User: What surface does the binder cover on this target, a transposase IS200-like domain-containing protein from Aquirufa?

The target sequence is: MNMSDSLIQIYVHAVWTTKNREPFILPELKDPLCKHIQAELEKMNCQLIIINSMPNRIHCLFSICSTKSISFIIKQIKGSSSRYINLQYSPPNKLEWQIGYAAFSVSKLALNKVYEYIKFQHDIHGFKSMDNK

The starting antibody Fv is: VH: DVQLQESGPSLVKPSQTLSLTCSVTGDSITSRHWSWIRKFPGNRLEYMGFVTTDGETYYNPSLKSRISITRDTSKNQYYLDLNSVTTEDTATYYCANRFAEYWGQGTLVTVSA VL: DIVLTQSPATLSVTPGNSVSLSCRASQSILSALHWYQQKSHESPRLLIKYASSLESGIPSRFSGSGSGTDFTLSINSVETEDFGMYFCQQTLEQIFTFGGGTKLEIK

Modelled complex:
């Protein structure tokens, strides 16, 4: 069977939070955390289109070109990113993720809307305003 | 540091198979996705396809019946085979990782009778 | 396929002046647009990822902007080592595609 006969273009919006929504993602950790997640997605034949990190949660939009399940991809990202941040940066409060995540398929027509939504995510009211995710 | 080096013939006759090798150092070939990209005379770049860490392949539809990308993990190498070449396949061929952050130096392959 | 159209095809500039290079996509590619530089007899070099993220080791005189269909690479105060070809690439859809290039040359 020739695998080159397949075309897969699936887009996912994923959201997950820190344990108990604690603000474990300090400003200086944002860039290394996001770069690590990008590298992990690339290892799994996925492409990170946009990511935004708030003090207690992650929103990302990525494409899948892999046979791996969404649950496997997100579990790998969450597990490896917390280990990486804790080992490399030893933050005063260890980064821990809450069990679970939300993942939504994104149609090609909706891509721009979801992209803009993630791009302009802000922590307007600190940690209280994030409970809806 | 990841380094890529293309090798293979510089001249291929029409209707033959163009076969190139990319030697990878500084990383295991199974830890990344690897691609072939070519640049035609006149500076047009074409992404030819890639092979995943699991050995799955994805090819440019314009090449799908002619292209094969394979790898040999024991030699830490991956390969391009392009069948039934014509003079329009004359190009500089580059190996690169999937998102083209690392490139080989490129090798010019001329297809002529 | 997503077609990327780069303009101008050739841009002549005196070192020290600033320039902007355009890349337009045939349909929205969000910010999945990347810029490469290729000097004579060299391999392409990644300058900017995702429209505006400057790669490590790339001089700060390079910057990128845009989203959707219209993208710009700007070089503030062009230096002699900046002459060569510039290509844009989209990675929103498989298979990735490149623009036709802009040649930046000394005036």
């Amino acid at each position: 069977m020739n695998m080159s006969d397949s075309l897969i273009q699936i887009y996912v919006h994923a959201v997950w939070t820190t344990k108990n929504r604690e603000p474990f993602i300090l400003p200086e950790l944002k860039d290394p955390l996001c770069k690590h997640i990008q590298a992990e997605l690339e290892k799994m034949n996925c492409q990170l289109i946009i990511i935004n990190s708030m003090p207690n949660r992650i929103h990302c939009l990525f494409s899948i070109c892999s046979t791996k399940s969404i649950s496997f991809i997100i579990k790998q990202i969450k597990g490896s990113s917390s280990r990486y941040i804790n080992l490399q940066y030893s933050p005063p409060n260890k980064l821990e993720w809450q069990i679970g995540y939300a993942a939504f398929s994104v149609s090609k027509l909706a891509l721009n809307k979801v992209y803009e939504y993630i791009k302009f995510q802000h922590d307007i009211h600190g940690f209280k305003s994030m409970d809806n995710k | 540091d990841v380094q890529l080096q293309e090798s293979g013939p510089s001249l291929v006759k029409p209707s033959q198979t163009l076969s190139l090798t990319c030697s990878v150092t500084g990383d295991s070939i199974t830890s990344r996705h690897w691609s072939w990209i070519r640049k035609f005379p006149g500076n047009r770049l074409e992404y030819m396809g890639f092979v995943t860490t699991d050995g799955e392949t994805y090819y440019n539809p314009s090449l799908k019946s002619r292209i094969s990308i394979t790898r040999d993990t024991s030699k830490n190498q991956y390969y391009l085979d392009l069948n039934s070449v014509t003079t329009e396949d004359t190009a500089t061929y580059y190996c690169a990782n999937r998102f083209a952050e690392y490139w080989g130096q490129g090798t010019l392959v001329t297809v002529s009778a | 396929d997503i077609v990327l159209t780069q303009s101008p095809a050739t841009l002549s500039v005196t070192p020290g002046n600033s320039v902007s290079l355009s890349c337009r996509a045939s349909q929205s590619i969000l910010s999945a647009l990347h810029w490469y530089q290729q000097k004579s007899h060299e391999s392409p070099r990644l300058l900017i990822k995702y429209a505006s993220s400057l790669e490590s080791g790339i001089p700060s005189r390079f910057s990128g902007s845009g989203s959707g269909t219209d993208f710009t690479l700007s070089i503030n105060s062009v230096e002699t080592e900046d002459f060569g070809m510039y290509f844009c690439q989209q990675t929103l859809e498989q298979i990735f595609t490149f623009g036709g290039g802009t040649k930046l040359e000394i005036k």

Model: The site spans helices, strands and loops, including the N-terminal stretch, the region from Gln38 to Ile49, the loop around Cys65 and the helix from Lys108 to Tyr115. All structures and binding effects here are computed, not measured. Binder residues carry H: or L: for heavy or light chain, and target residues have no prefix. Numbering is sequential along each chain. Each candidate is built on and compared with the reference, the best design so far.

User: Can you tell me whether H:Thr52Ile + L:Leu30Arg + L:Ser31Thr improves or worsens binding?

Model: It is predicted to worsen it. Neither the start nor this candidate settles into a reliable pose, so contacts cannot explain the difference.

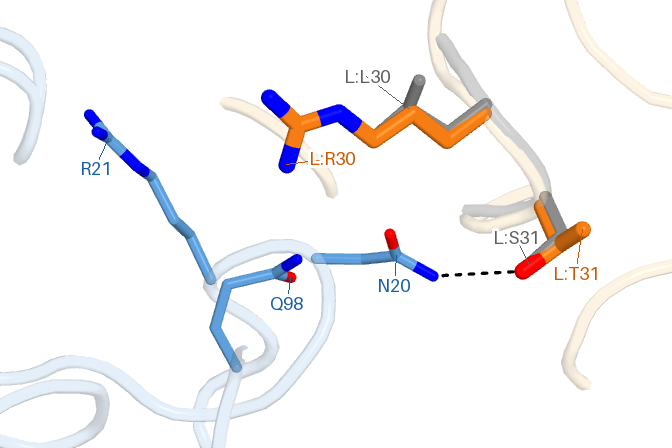
L:Leu30Arg + L:Ser31Thr with Asn20, Arg21 and Gln98, the old binder laid onto the new pose, with old side chains gray, new ones orange and target residues blue. Only one of the repeated predictions is pictured each time, with dashes for its possible hydrogen bonds; some don't hold up in repeat predictions, and the text doesn't count them.

User: Is H:His33Asp + L:Thr91Ser + L:Glu93Tyr harmful or helpful?

Model: Harmful, by prediction. The binder's placement is still uncertain, leaving no trustworthy contacts to interpret.

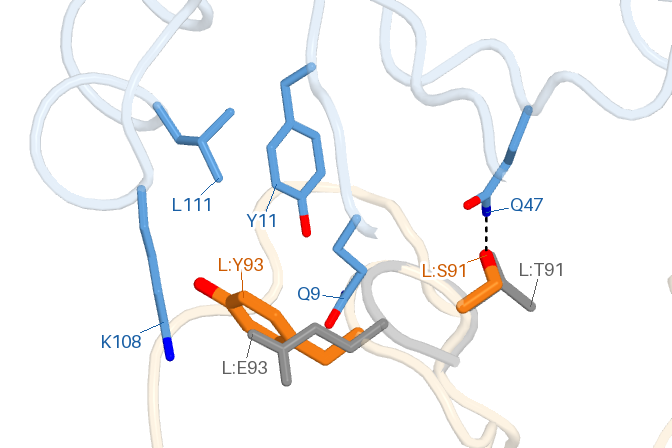
L:Glu93Tyr + L:Thr91Ser with Gln9, Tyr11, Gln47 and Lys108.

User: Describe how the L:Ala32Leu + L:Tyr50Arg variant binds compared with the reference.

Model: It is predicted to bind more tightly and becomes the reference. A defined pose emerges, with L:Leu32 in CDR-L1 resting against Gln47 and Ile49, and L:Arg50 in CDR-L2 hydrogen bonding to Gln38. Leucine plausibly supplies nonpolar contact beyond alanine's reach, though either mutation could be responsible.

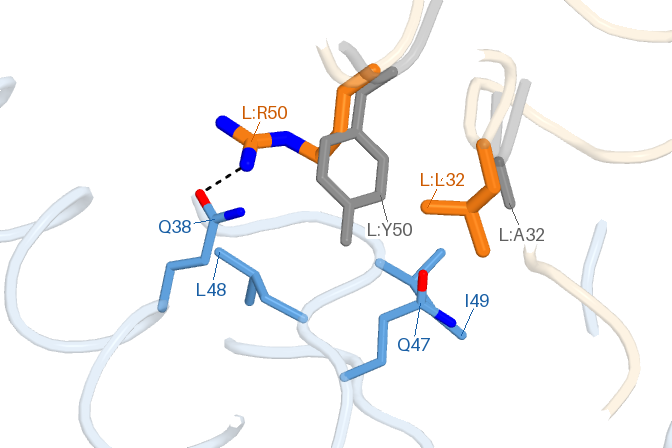
L:Tyr50Arg + L:Ala32Leu with Gln38, Gln47, Leu48 and Ile49.

User: So if I introduce L:Leu30Tyr + L:Lys49Tyr, does binding go down?

Model: No, predicted binding holds about steady, and the reference stays. L:Tyr30 keeps leucine's contacts with Leu111, Asn112 and Tyr115, adding Ile49 and a hydrogen bond to the Asn112 backbone. Framework position L:49 only grazes the target either way. L:Arg50 trades Gln38 for the Leu48 and Ile49 backbone, and L:Ser31 leaves Tyr115, so gains and losses may cancel.

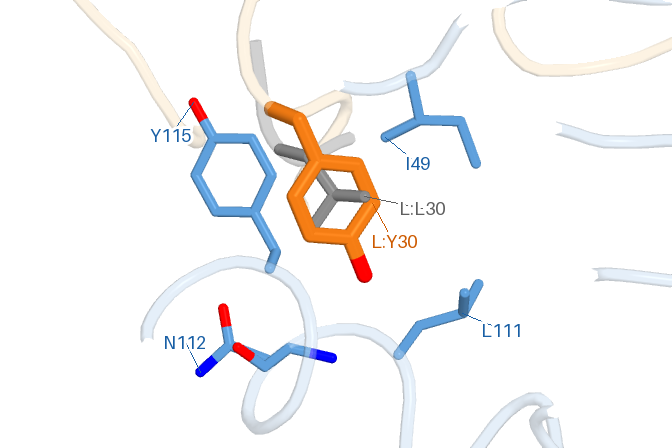
L:Leu30Tyr with Ile49, Leu111, Asn112 and Tyr115.

User: Does L:His34Tyr + L:Leu92Arg improve or worsen binding?

Model: It worsens it in the prediction. L:Tyr34 gains a hydrogen bond to Glu42, but CDR-L3 loses the packing of L:Leu92 against Tyr11. The arginine merely brushes Leu111 and the similarly charged Lys108, and the binder shifts. Losing that nonpolar contact may outweigh the new bond.

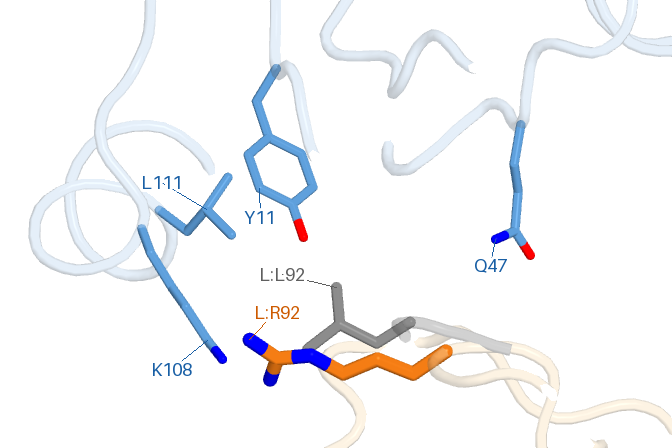
L:Leu92Arg with Tyr11, Gln47, Lys108 and Leu111.

User: Is H:Tyr59Arg + L:Leu30Arg + L:Leu92Asp harmful or helpful?

Model: Very harmful, the prediction suggests, and no reliable pose remains. H:Tyr59 only skims Asp5 in the reference, whereas L:Leu30 lies against Leu111, Asn112 and Tyr115, and L:Leu92 against Tyr11. Putting charges on those largely hydrophobic patches is a likely cause.

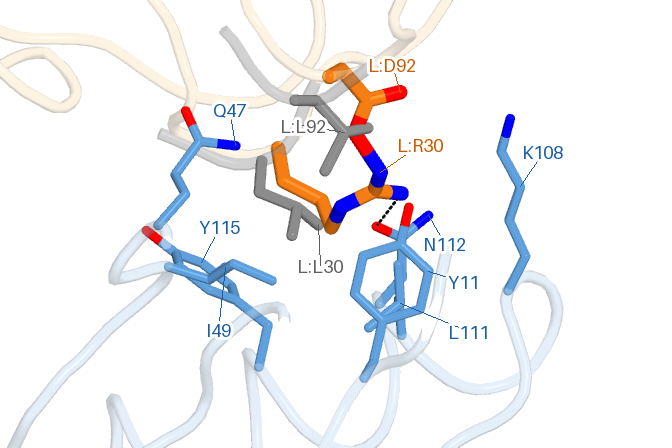
L:Leu30Arg + L:Leu92Asp with Tyr11, Leu111, Asn112 and Tyr115.

User: How does the H:Gly55Asn + L:Arg50Tyr variant compare with the reference?

Model: It is expected to bind more tightly and takes over as the reference. The restored L:Tyr50 hydrogen bonds to Gln38 as arginine does, and also lays its ring against it. Position H:55 has no persistent contact before or after. Elsewhere, H:His33 gains a bond to the Lys43 backbone and L:Gln94 meets Cys65. The pose evidently does not need L:Arg50, which suggests that L:Leu32 matters in establishing it.

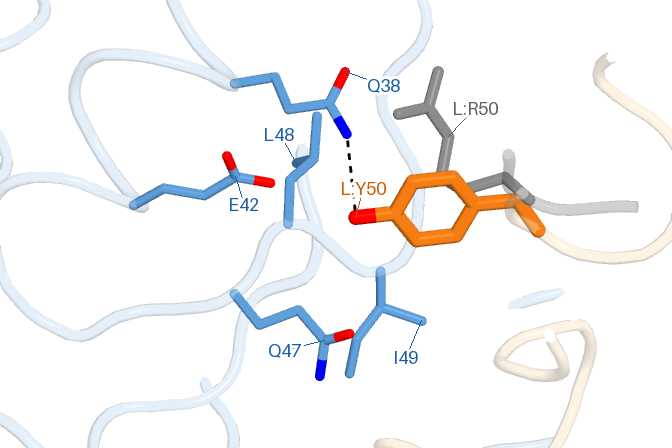
L:Arg50Tyr with Gln38, Glu42, Gln47 and Leu48.

User: So if I introduce H:Arg98Leu + L:Glu93Leu, does binding go down?

Model: Yes, predicted binding drops sharply and the pose becomes uncertain. In the reference, H:Arg98 in CDR-H3 hydrogen bonds to Asn45, while L:Glu93 touches Gln9 and forms a salt bridge with Lys108. Leucine side chains can make neither polar bond, though the separate costs are unknown.

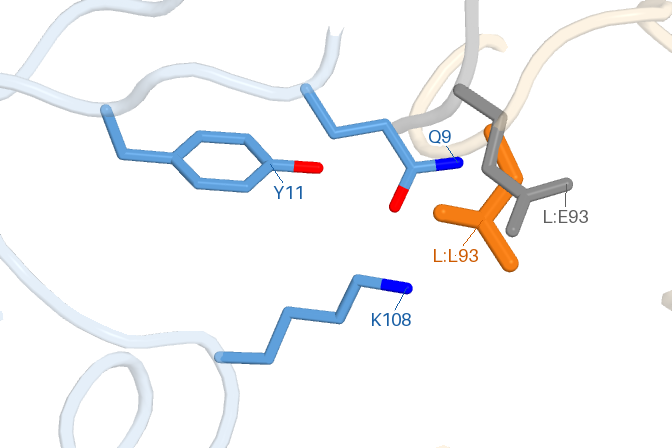
L:Glu93Leu with Gln9, Tyr11 and Lys108.

User: Can you tell me whether L:Ser31Glu + L:Leu92Gln improves or worsens binding?

Model: It worsens predicted binding. L:Glu31 keeps serine's hydrogen bond to Tyr115, presses against that residue and adds a salt bridge to Lys119. However, L:Gln92 loses leucine's packing and backbone hydrogen bond with Tyr11. An exposed salt bridge probably cannot repay that loss.

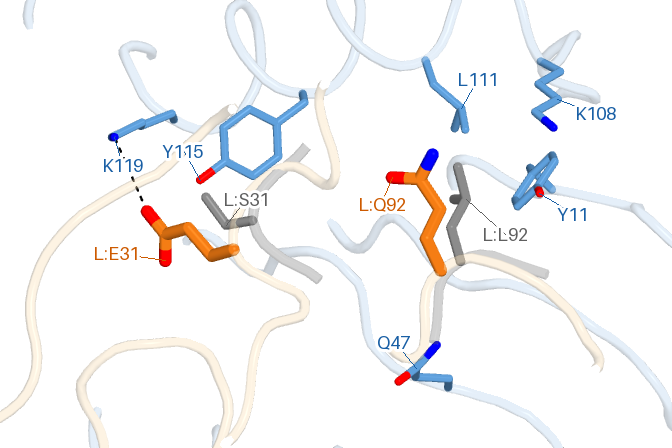
L:Leu92Gln + L:Ser31Glu with Tyr11, Tyr115 and Lys119.

User: Is H:Glu101Tyr + L:Thr91Ser + L:Glu93Tyr harmful or helpful?

Model: Helpful, according to the prediction, so this is the new reference. H:Glu101 sits near the equally negative Glu42; tyrosine replaces that likely repulsion with packing and a hydrogen bond. L:Ser91 preserves threonine's bonds to Gln47. L:Tyr93 still touches Gln9 and swaps the Lys108 salt bridge for a hydrogen bond. L:Tyr50 also engages Leu48. Charge relief is an attractive explanation, but it is not isolated.

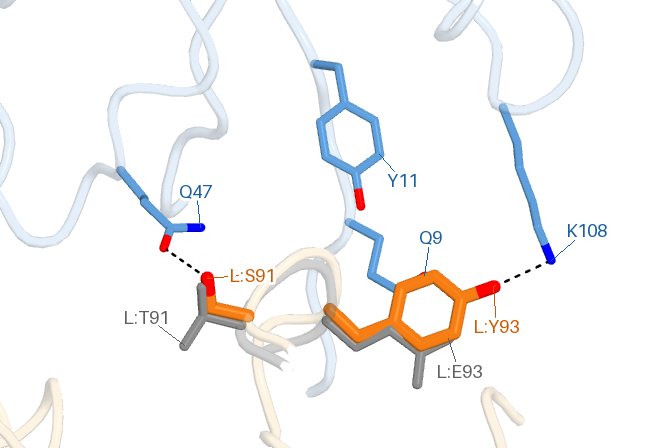
L:Glu93Tyr + L:Thr91Ser with Gln9, Tyr11, Gln47 and Lys108.

User: Describe how the H:Tyr58Leu + H:Tyr59Asn + L:Gln94Val variant binds.

Model: It is modelled to bind more tightly than the reference and replaces it. In CDR-H2, H:Leu58 keeps Ile8 but gives up tyrosine's contacts with Ser6 and Cys65, while H:Asn59 gains one with Ser4. L:Val94 rests on Cys65, whereas glutamine touches Leu7. Compact nonpolar side chains may fit Ile8 and Cys65 better, though the credit cannot be divided.

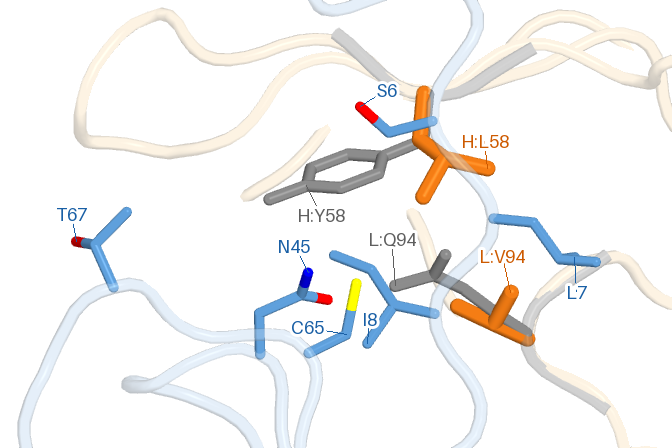
H:Tyr58Leu + L:Gln94Val with Ser6, Leu7, Ile8 and Cys65.

User: If I introduce H:His33Asp + L:Leu30Phe, does binding go down?

Model: Yes, it is predicted to fall steeply. H:His33 in CDR-H1 hydrogen bonds to the backbone of Glu42, Lys43 and Asn45. Aspartate, a poor partner for backbone carbonyls, holds only Asn45, and the salt bridge from H:Asp54 to Lys68 also disappears. L:Phe30 adds Ile49 and Leu111 to leucine's contacts, so the heavy-chain mutation is the likelier cause.

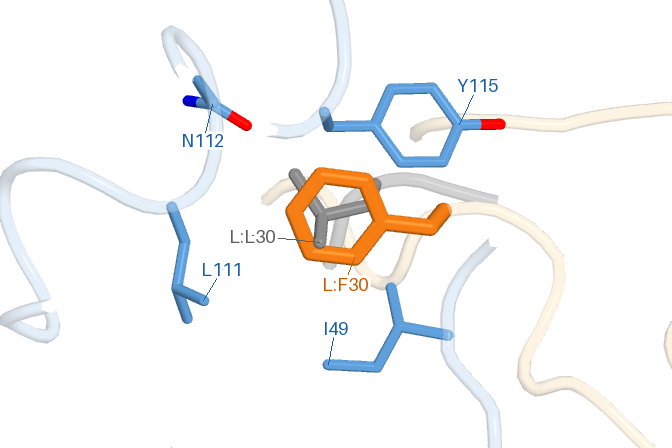
L:Leu30Phe with Ile49, Leu111, Asn112 and Tyr115.

User: Does H:Arg98Leu + L:Leu30Trp + L:Tyr93Phe improve or worsen binding?

Model: It greatly worsens computed binding. H:Leu98 touches Asn45 and Cys65 but lacks arginine's hydrogen bond. L:Trp30 adds Ile49 and Leu111, and L:Phe93 trades Gln9 for Tyr11. The binder shifts, taking H:His33 from its backbone partners to Cys65. Extra hydrophobic contact seems a poor substitute for that polar network.

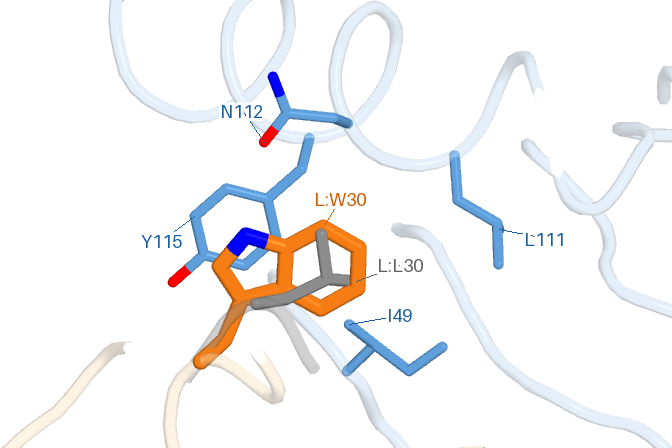
L:Leu30Trp with Ile49, Leu111, Asn112 and Tyr115.

User: Is L:Leu30Ile + L:Tyr50Ser + L:Leu92Lys harmful or helpful?

Model: Strongly harmful, as modelled. L:Ile30 trades Asn112 for Leu111. L:Ser50 keeps the bond to the Leu48 backbone but loses the ring's packing, and L:Lys92 gives up leucine's hold on Tyr11. The pose moves and H:His33 again loses its backbone bonds around Lys43, suggesting that light-chain packing helps position the heavy chain.

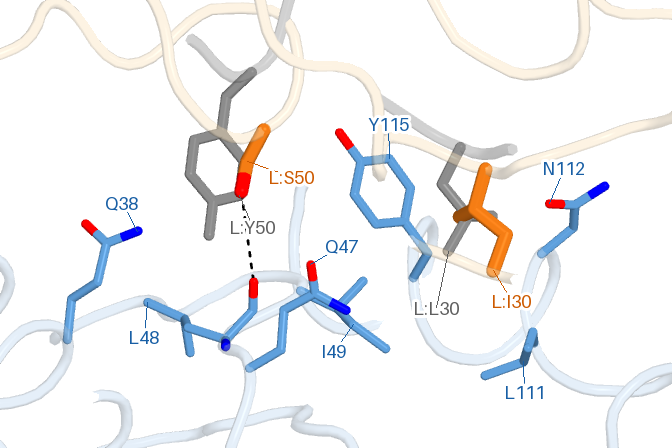
L:Leu30Ile + L:Tyr50Ser with Leu48, Leu111, Asn112 and Tyr115.

User: How does the H:His33Trp + H:Glu56Thr variant bind compared with the reference?

Model: More weakly, by prediction. H:Trp33 lies against Asn45, Cys65 and Ser66 without histidine's backbone bonds, perhaps because it is too bulky to take the same position. H:Thr56 loses glutamate's contact with Thr67 and only grazes Met3. The bonds from H:Arg98 to Asn45 and H:Asp54 to Lys68 also go.

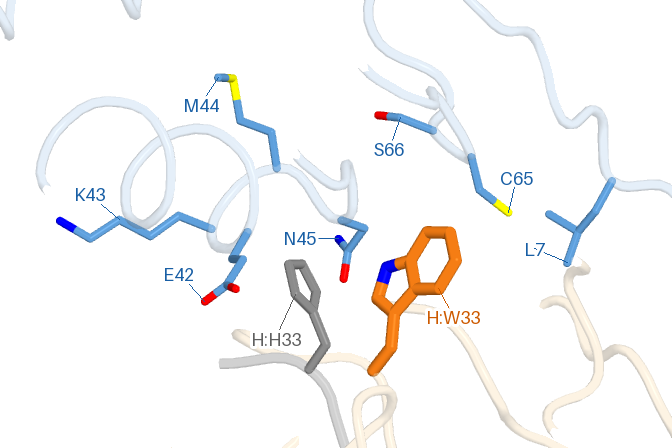
H:His33Trp with Glu42, Lys43, Asn45, Cys65 and Ser66.

User: So if I introduce H:Thr57Ala + L:Ser91Asp, does binding go down?

Model: Yes, predicted binding drops heavily, with no dependable pose. H:Thr57 only skims Met3 and Ser4, whereas L:Ser91 bonds to Gln47 through both backbone and side chain. A charge in that close polar contact is the likelier problem.

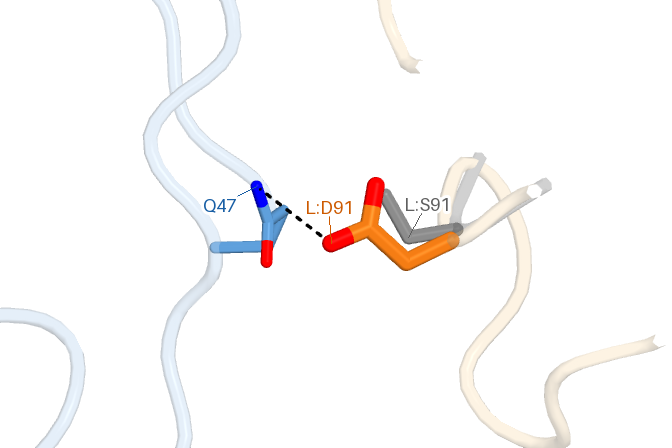
L:Ser91Asp with Gln47.

User: Which design is best overall?

Model: The one carrying H:Gly55Asn + H:Tyr58Leu + H:Tyr59Asn + H:Glu101Tyr + L:Ala32Leu + L:Thr91Ser + L:Glu93Tyr + L:Gln94Val. It is predicted to bind far better than the start, with a confidently modelled interface.

Its sequence is: VH: DVQLQESGPSLVKPSQTLSLTCSVTGDSITSRHWSWIRKFPGNRLEYMGFVTTDNETLNNPSLKSRISITRDTSKNQYYLDLNSVTTEDTATYYCANRFAYYWGQGTLVTVSA VL: DIVLTQSPATLSVTPGNSVSLSCRASQSILSLLHWYQQKSHESPRLLIKYASSLESGIPSRFSGSGSGTDFTLSINSVETEDFGMYFCQQSLYVIFTFGGGTKLEIK

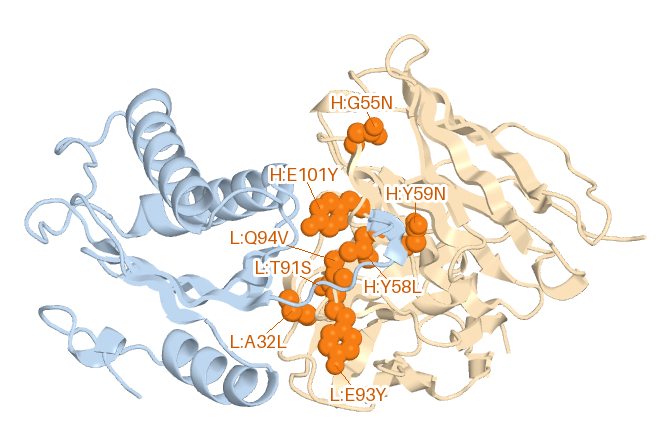
The whole final complex, with the target pale blue, the binder pale orange and side chains that differ from the start as orange spheres.

User: What does this target want from a binder?

Model: The predictions favor a polar center flanked by fitted hydrophobic contacts, although mutations always come in groups, so individual roles are inferred. At the center, they favor H:His33 for the backbone of Glu42, Lys43 and Asn45, H:Arg98 for Asn45, an uncharged hydrogen-bonding partner such as H:Tyr101 for Glu42, and serine or threonine at L:91 for Gln47.

Around it, they favor L:Leu32 on Ile49, L:Leu92 on Tyr11, L:Tyr50 on Leu48, and compact nonpolar residues at H:58 and L:94 for Ile8 and Cys65. Lys108 accepts glutamate or tyrosine at L:93, and H:Asp54 pairs with Lys68.

They argue against polar or charged side chains at L:92, arginine at L:30, an acid at L:91 or facing Glu42, and replacing H:His33 or H:Arg98. Larger rings at L:30 add contacts, but no candidate carrying one improves predicted binding.